The starting design is an 88-residue minibinder whose two helices lie along a long helix of its target, a hemagglutinin from Microbacterium. Nonpolar side chains meet a hydrophobic stripe on that helix, with salt bridges along the edges.

Target sequence, possibly one domain of the protein: MDMTEPQTWTVIGVFAAMMLGGMTLMTTQFSRVIRAEVGGLRSEMLGELGGFRGELNGFRGEVNGRLDVIESRLTRVESKVDDLDTELTNLATRFWKSQ

Starting design: SNSGGGGDEGEAERLRRIARRAIELRRKLNAARDEQKALAKEIKELKKEIADNPDTPKNAIKYAKQAAKLLKRLAKLEKDVAEDKAAA

Here is the predicted structure of the unmutated complex.
């Protein structure tokens, strides 16, 4: 039996607490560094994806704008065809009456 | 300067040429109207396809190619109609 037994348990307890505290601190530091690195990478990837999506939306808008211009030109062609149809109908009517 | 008999034959042949030209022009007009209707339908379908599908690079390239083809057909139609109008 050792008269220093309570003191021995105190030293062991303090040493164990220091070891657990040190391990906790190191784990916490590694977790913070990893979390910061992953968070930074995620933020960069989200920004790049957002920029790419914006470029796709701009291209989509350009295609739709070109289709609107094509449609407007087609409407003008329709009007010209209708005018020509009217002219031909009038000429055909006058031809039949002159027979 | 010719007599009435020669004038009657020349007049009939002139009227037949005019009638043949009008028939041909009518055929071209009908073809132009058919193409105009087809283009209008394809434009509407392409706009719907763009609206109904996700924005992907593959889709964006496909739609740009389809729009370019429609533009070429429209330019030909515009040229054909302008030529038909000048002939009338």
């Amino acid at each position: 039996m050792d008269m220093t037994e309570p003191q021995t348990w105190t030293v062991i307890g303090v040493f164990a607490a220091m070891m657990l505290g040190g391990m906790t601190l190191m784990t916490t530091q590694f977790s913070r560094v990893i979390r910061a690195e992953v968070g930074g990478l995620r933020s960069e990837m989200l920004g790049e994806l957002g920029g790419f999506r914006g470029e796709l939306n701009g291209f989509r808008g350009e295609v739709n704008g070109r289709l609107d211009v094509i449609e407007s030109r087609l409407t003008r062609v329709e009007s010209k065809v209708d005018d020509l149809d009217t002219e031909l109908t009038n000429l055909a009517t006058r031809f039949w009456k002159s027979q | 300067s010719n007599s009435g008999g020669g004038g009657d034959e020349g007049e009939a042949e002139r009227l037949r040429r005019i009638a043949r030209r009008a028939i041909e022009l009518r055929r071209k007009l009908n073809a132009a109207r058919d193409e105009q209707k087809a283009l209008a339908k394809e434009i509407k379908e392409l706009k719907k396809e763009i609206a109904d599908n996700p924005d992907t690079p593959k889709n964006a390239i496909k739609y740009a190619k389809q729009a370019a083809k429609l533009l070429k057909r429209l330019a030909k139609l515009e040229k054909d109609v302008a030529e038909d109008k000048a002939a009338a």

All structures and effects on binding are computed, and none has been tested experimentally. Each trial mutates the running best, initially the starting design. Mutations are always in the binder, and target residues are identified as such.

## Trial 1: I43N

With I43N, predicted affinity is greatly improved. In the first helix, isoleucine lies against target I70 and E71. Asparagine touches target L67 and I70 and donates a hydrogen bond to the backbone of that leucine. This bond plausibly helps set the register of the helices, as binder Q36 also gains one to the backbone of target L74. I43N is carried forward.

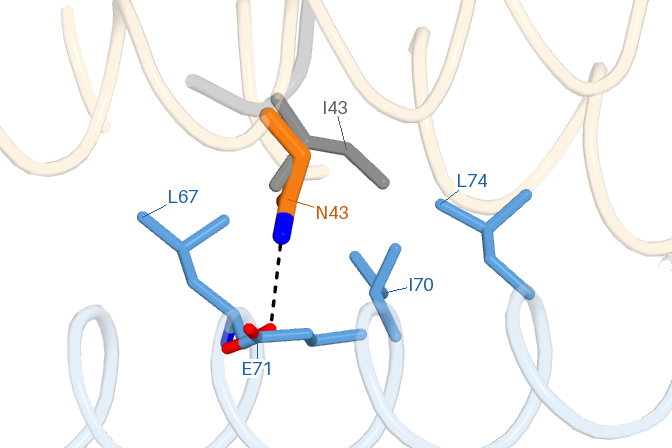
I43N beside target L67, I70, E71 and L74, with the old side chain gray, the new one orange and target residues blue. Dashes in these pictures mark polar contacts in a single prediction; a bond that most other predictions lack is treated as absent in the text.

## Trial 2: L39F and L74V

The L39F and L74V variant has lower modeled affinity than the running best and is dropped. Phenylalanine keeps the contact with target L74. In the second helix, the shorter valine also touches that residue but no longer reaches target I70 or R73. Either the added bulk or the lost reach could be responsible.

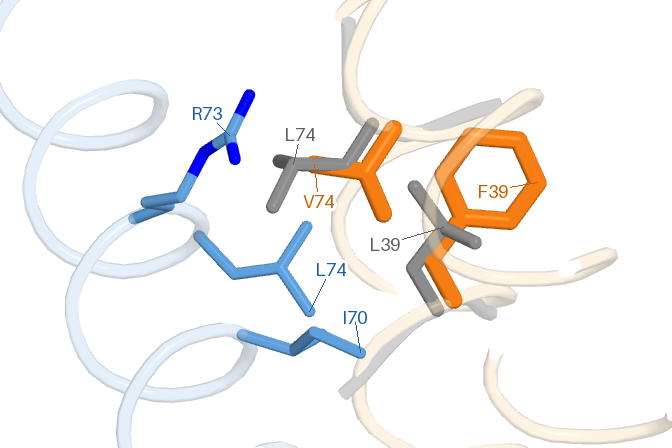
L74V and L39F near target I70, R73 and L74, with the old binder laid onto the new pose.

## Trial 3: L77P and V81L

For L77P with V81L, predicted affinity falls, and neither is kept. Proline gives up the leucine's contact with target V77, although binder L81 now spans target V77 and V81. Proline lacks a backbone amide hydrogen and tends to disrupt helices, making it the likelier cause.

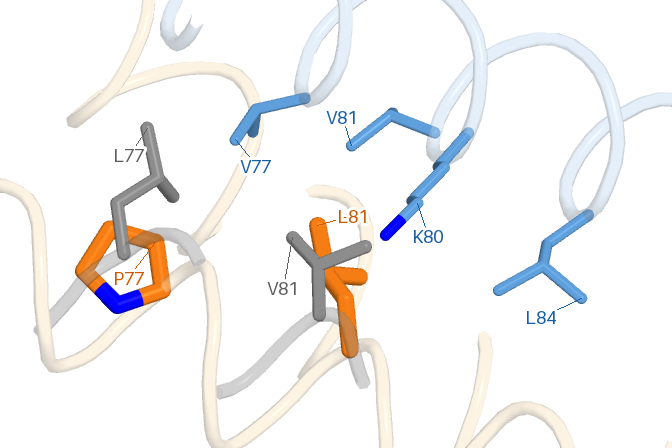
V81L and L77P with target V77, K80, V81 and L84.

## Trial 4: A22G and D55F

A22G and D55F are expected to leave the binder better able to bind, and both are carried forward. In the loop between the helices, D55 forms a salt bridge with target R60. Phenylalanine instead rests against target F59 and R60, plausibly extending the hydrophobic interface. Position 22 only grazes target L88 before and after, which points toward D55F without isolating it.

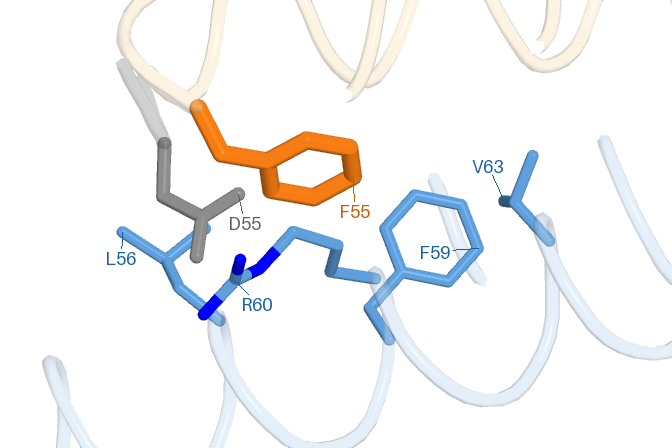
D55F near target L56, F59, R60 and V63, with the old binder superposed on the new pose.

## Trial 5: L15R and G22I

With L15R and G22I, computed affinity is improved, and both join the running best. Arginine retains the contact with target F95 and adds a hydrogen bond to target S98. Isoleucine covers target L91, A92 and F95, while binder A19 gains contact with target F95 and W96. The new bond, the nonpolar burial and the removal of a helix-weakening glycine may all contribute.

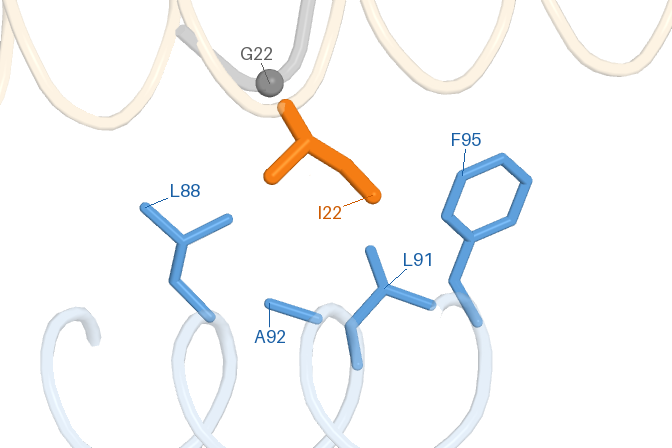
G22I with target L88, L91, A92 and F95.

## Trial 6: L74V and E78A

The L74V and E78A variant shows lower predicted affinity and is set aside. Valine loses the leucine's contact with target I70. Alanine removes the salt bridge to target R73 and scarcely reaches target V77. Both shorten side chains on the second helix, and their shares of the loss cannot be separated.

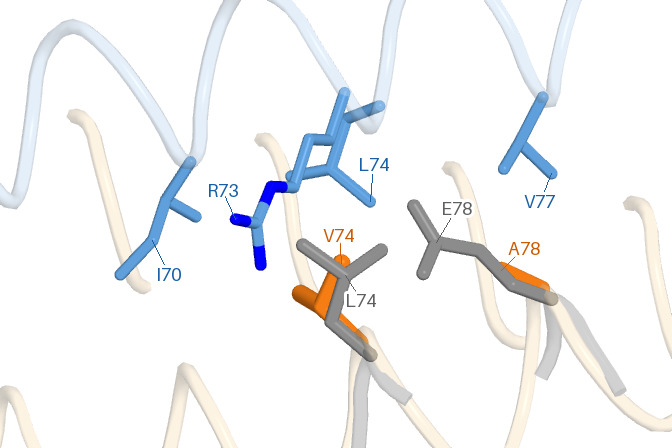
L74V and E78A with target I70, R73, L74 and V77.

## Trial 7: R33I and V81Y

For R33I with V81Y, modeled affinity falls, so the running best stands. Isoleucine still touches target V81 but cannot replace the arginine's salt bridges to target D82 and D85. Tyrosine lies against target K80 and L84, whereas valine meets target V81. Lost charge pairing and a displaced nonpolar contact are both plausible costs.

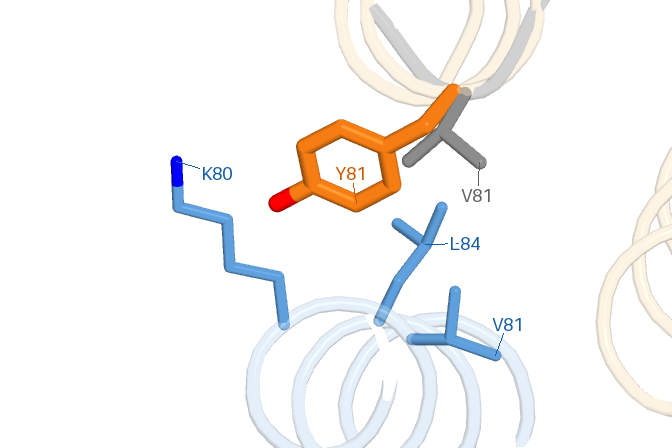
V81Y near target K80, V81 and L84, with the old binder laid onto the new pose.

## Trial 8: A32Q and Q36R

A32Q and Q36R are predicted to leave binding about as strong as before, and are not adopted. Position 32 remains at the fringe of the interface. Arginine gains a salt bridge to target E78 but loses the glutamine's contact with target V77 and its hydrogen bond to the backbone of target L74, perhaps an even trade.

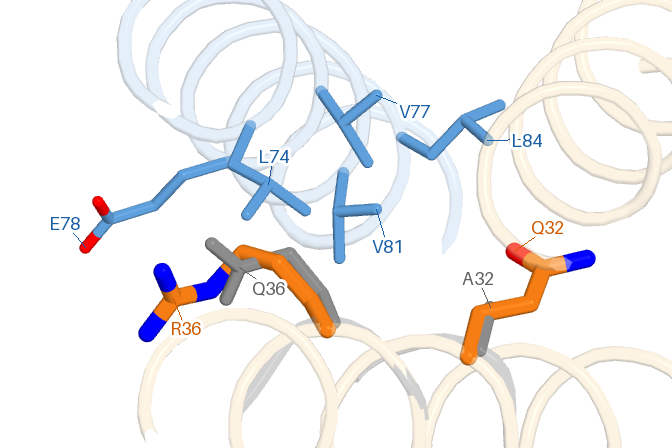
Q36R and A32Q with target L74, V77, E78, V81 and L84.

## Trial 9: R33Y and K47G

With R33Y and K47G, computed affinity is essentially unaltered, and the running best stays. Tyrosine replaces the salt bridges to target D82 and D85 with hydrogen bonds, so both acids keep a partner. Glycine forfeits the lysine's salt bridges to target D68 and E71. Those may be worth little, or the tyrosine may compensate.

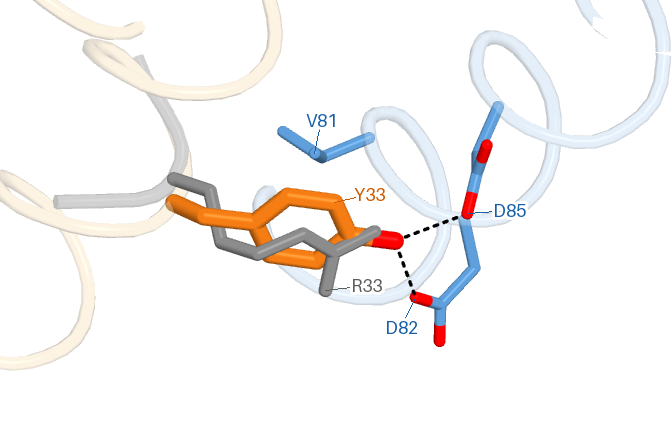
R33Y with target V81, D82 and D85.

## Trial 10: A60S and A75P

The A60S and A75P variant has lower predicted affinity and is discarded. Serine keeps the contact with target F59 but brings a hydroxyl to a nonpolar ring. Position 75 only brushes target R73 in either form. Proline may distort the second helix, consistent with binder E78 losing contact with target V77.

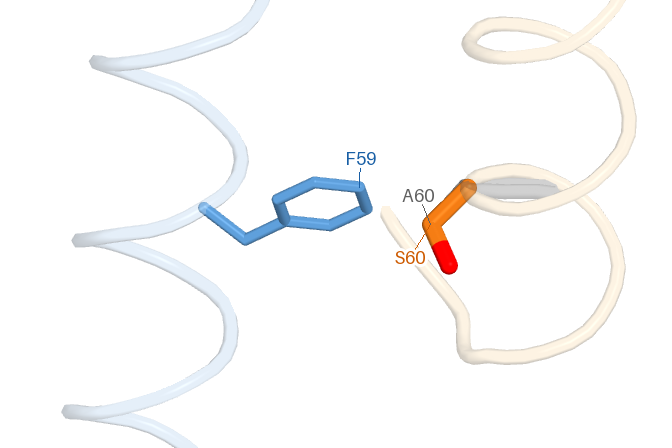
A60S beside target F59.

## Trial 11: A88L

For A88L, modeled affinity stays roughly level, and the mutation is not kept. Alanine hardly reaches target L84, whereas leucine meets target E87 and L88. As the last residue of the chain, it may be too mobile to profit from these contacts.

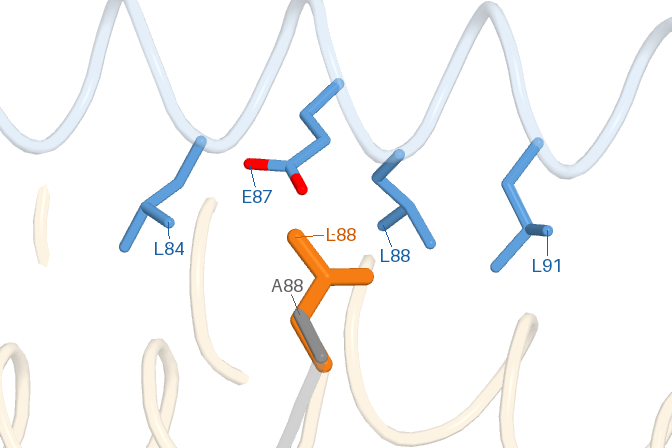
A88L with target L84, E87, L88 and L91.

## Trial 12: Q36L and N43R

Q36L and N43R are expected to leave the binder about as able to bind, and neither is retained. Leucine exchanges the hydrogen bond to the backbone of target L74 for wider packing. Arginine preserves the bond to the backbone of target L67 and pairs with target E71. Binder K47 loses its own bridge to that glutamate, so the charge pair merely changes hands.

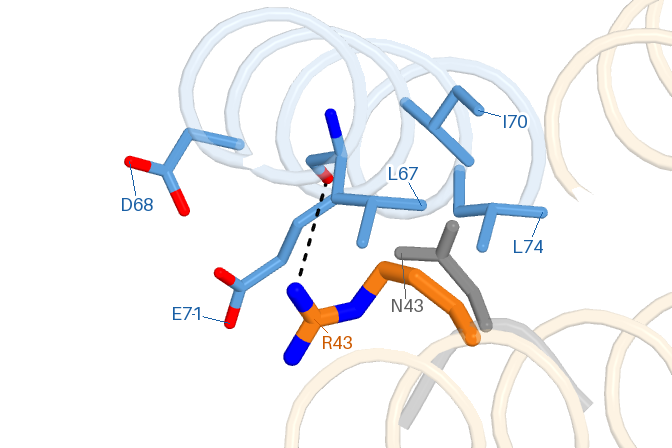
N43R with target L67, D68, I70, E71 and L74.

## Trial 13: N43Y and E78Q

With N43Y and E78Q, predicted affinity is compromised, and the pair is dropped. Tyrosine touches more of the target and hydrogen-bonds to target E71, but the bonds from binder positions 43 and 36 to the target backbone disappear. Glutamine stays against target R73 without the salt bridge. The extra packing apparently fails to repay these polar losses.

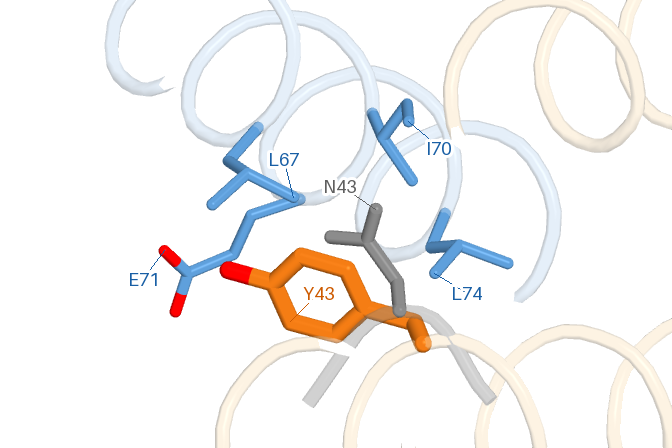
N43Y with target L67, I70, E71 and L74.

## Trial 14: A60V and K85V

The A60V and K85V variant has lower computed affinity than the running best, which stands. Alanine sits against target F59, while valine loses that contact and only skims target L56, suggesting little room for a branched side chain. Position 85 still meets target L84, although binder E78 and V81 lose their packing against target V77 and V81, respectively.

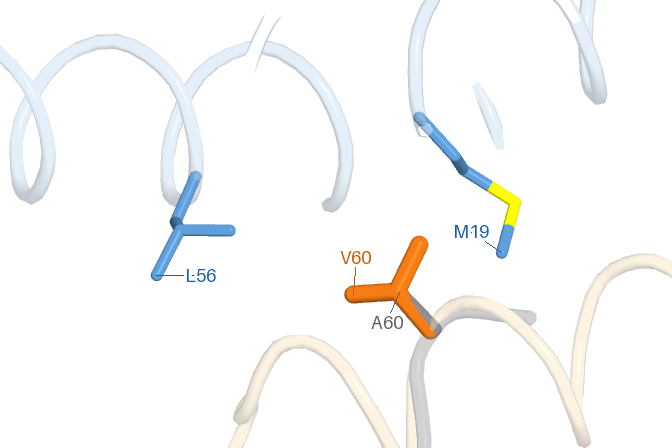
A60V with target M19 and L56, the old binder superposed on the new pose.

## Trial 15: I22A and L29M

For I22A with L29M, predicted affinity holds about level, and neither is adopted. Methionine meets target V81, L84 and D85 just as leucine does. Alanine abandons target L91, A92 and F95, and binder I18 and A19 lose contacts too. The contacts do not explain this tolerance, which cautions against crediting isoleucine alone for the gain in trial 5.

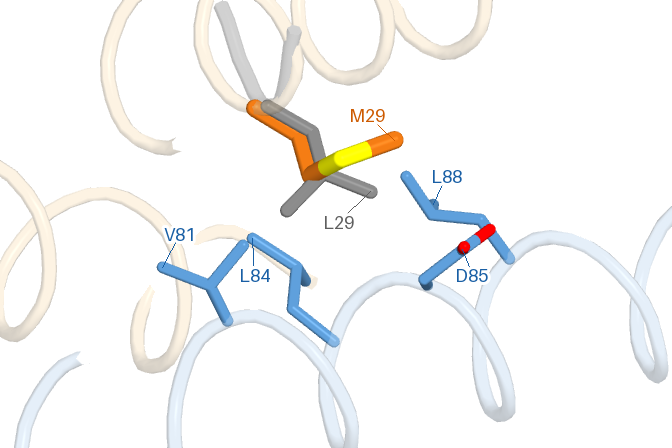
L29M with target V81, L84, D85 and L88.

## Trial 16: A40L and K85F

A40L and K85F are modeled as leaving binding much the same, and are not kept. Leucine turns a marginal contact with target L74 into a full one, and phenylalanine takes the lysine's place against target L84. Binder E78 and V81 again lose packing, possibly offsetting any benefit.

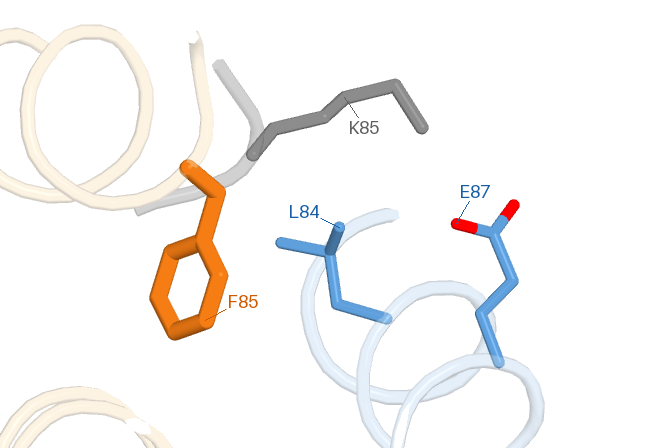
K85F with target L84 and E87.

## Trial 17: Q36L and K85R

With Q36L and K85R, predicted affinity is little altered, so the running best remains. Leucine lies against target L74, V77 and E78 without the glutamine's hydrogen bond, and arginine conserves both the charge and the contact with target L84. As in trial 12, packing seems able to stand in for the bond at position 36.

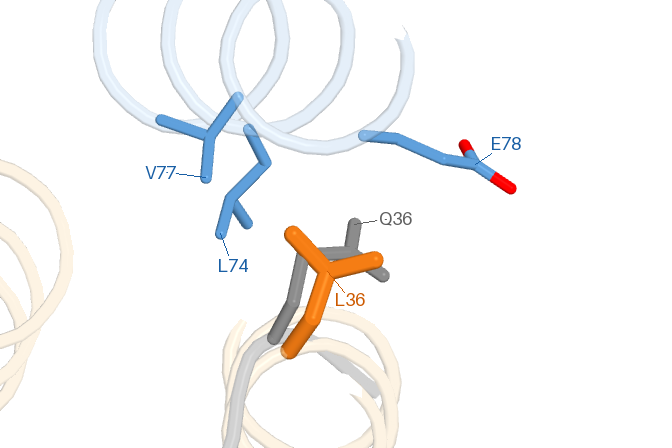
Q36L with target L74, V77 and E78.

## Trial 18: L39F

The L39F variant has far lower modeled affinity and is rejected. Both side chains touch target L74, and binder F55 and A64 even gain contacts, so the contacts alone do not explain the loss. The rigid ring may fit poorly between the helices. Isolated here, L39F is also a likely contributor to the decline in trial 2.

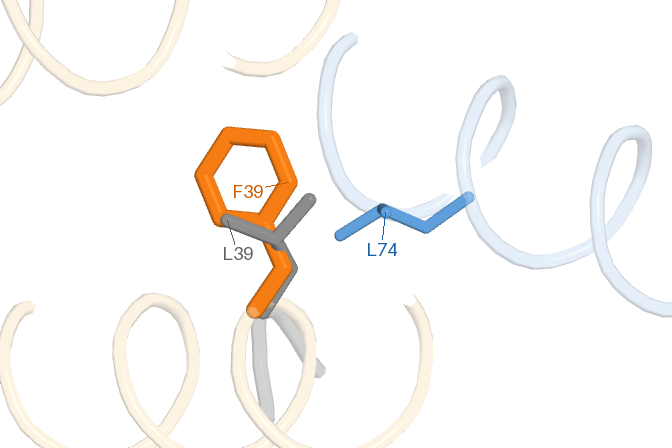
L39F beside target L74.

## Trial 19: A40V

For A40V, computed affinity stays about level, and the mutation is not retained. Valine rests on target L74, which alanine only grazes. As with leucine in trial 16, more nonpolar contact from this position seems to add little.

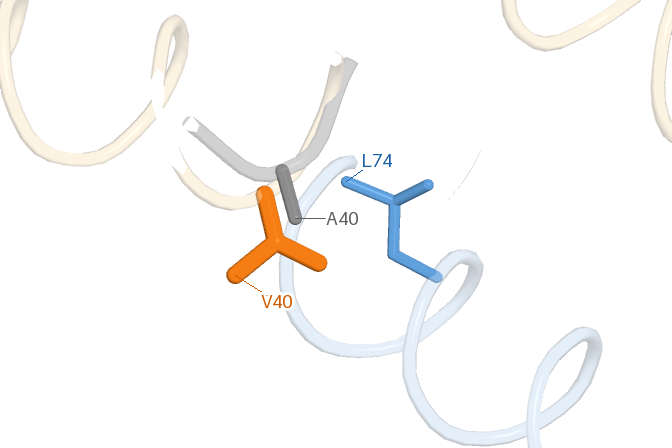
A40V beside target L74.

## What the predictions favor

The overall best is the variant from trial 5, which carries L15R, A22I (by way of glycine), I43N and D55F. It is predicted to bind far better than the start, with a confidently modeled interface.

Final design: SNSGGGGDEGEAERRRRIARRIIELRRKLNAARDEQKALAKENKELKKEIADNPFTPKNAIKYAKQAAKLLKRLAKLEKDVAEDKAAA

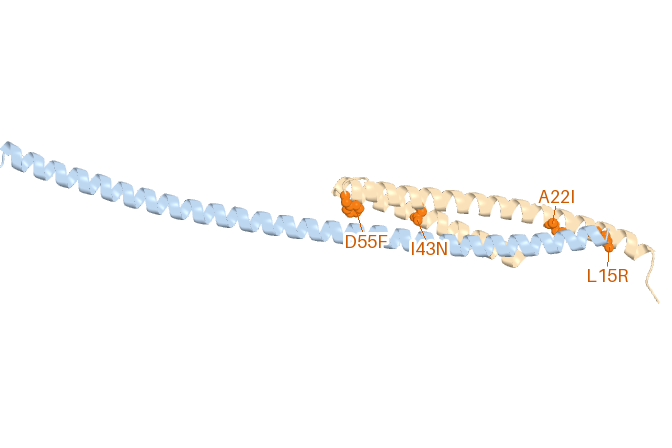
The final complex, with the target pale blue, the binder pale orange and side chains that differ from the start as orange spheres.

The predictions favor close-fitting nonpolar side chains along the target's hydrophobic stripe. The clearest preference is for leucine over phenylalanine at binder position 39, facing target L74. Paired mutations also suggest keeping binder L74, L77 and V81, and a small alanine at 60 against target F59. Phenylalanine at 55, arginine at 15 and isoleucine at 22 accompany predicted gains, although none is tested alone and the isoleucine appears replaceable.

Among polar positions, the best supported is 43, where asparagine hydrogen-bonds to the backbone of target L67. More tentatively, the models favor an acid at 78 opposite target R73 and a hydrogen-bond donor at 33 for target D82 and D85. Binder positions 32, 36, 40 and 88 accept the substitutions tried with little predicted effect. The predictions argue against proline within the second helix, shorter side chains at 74 and 78, and aromatic rings at 39 and possibly at 43 and 81.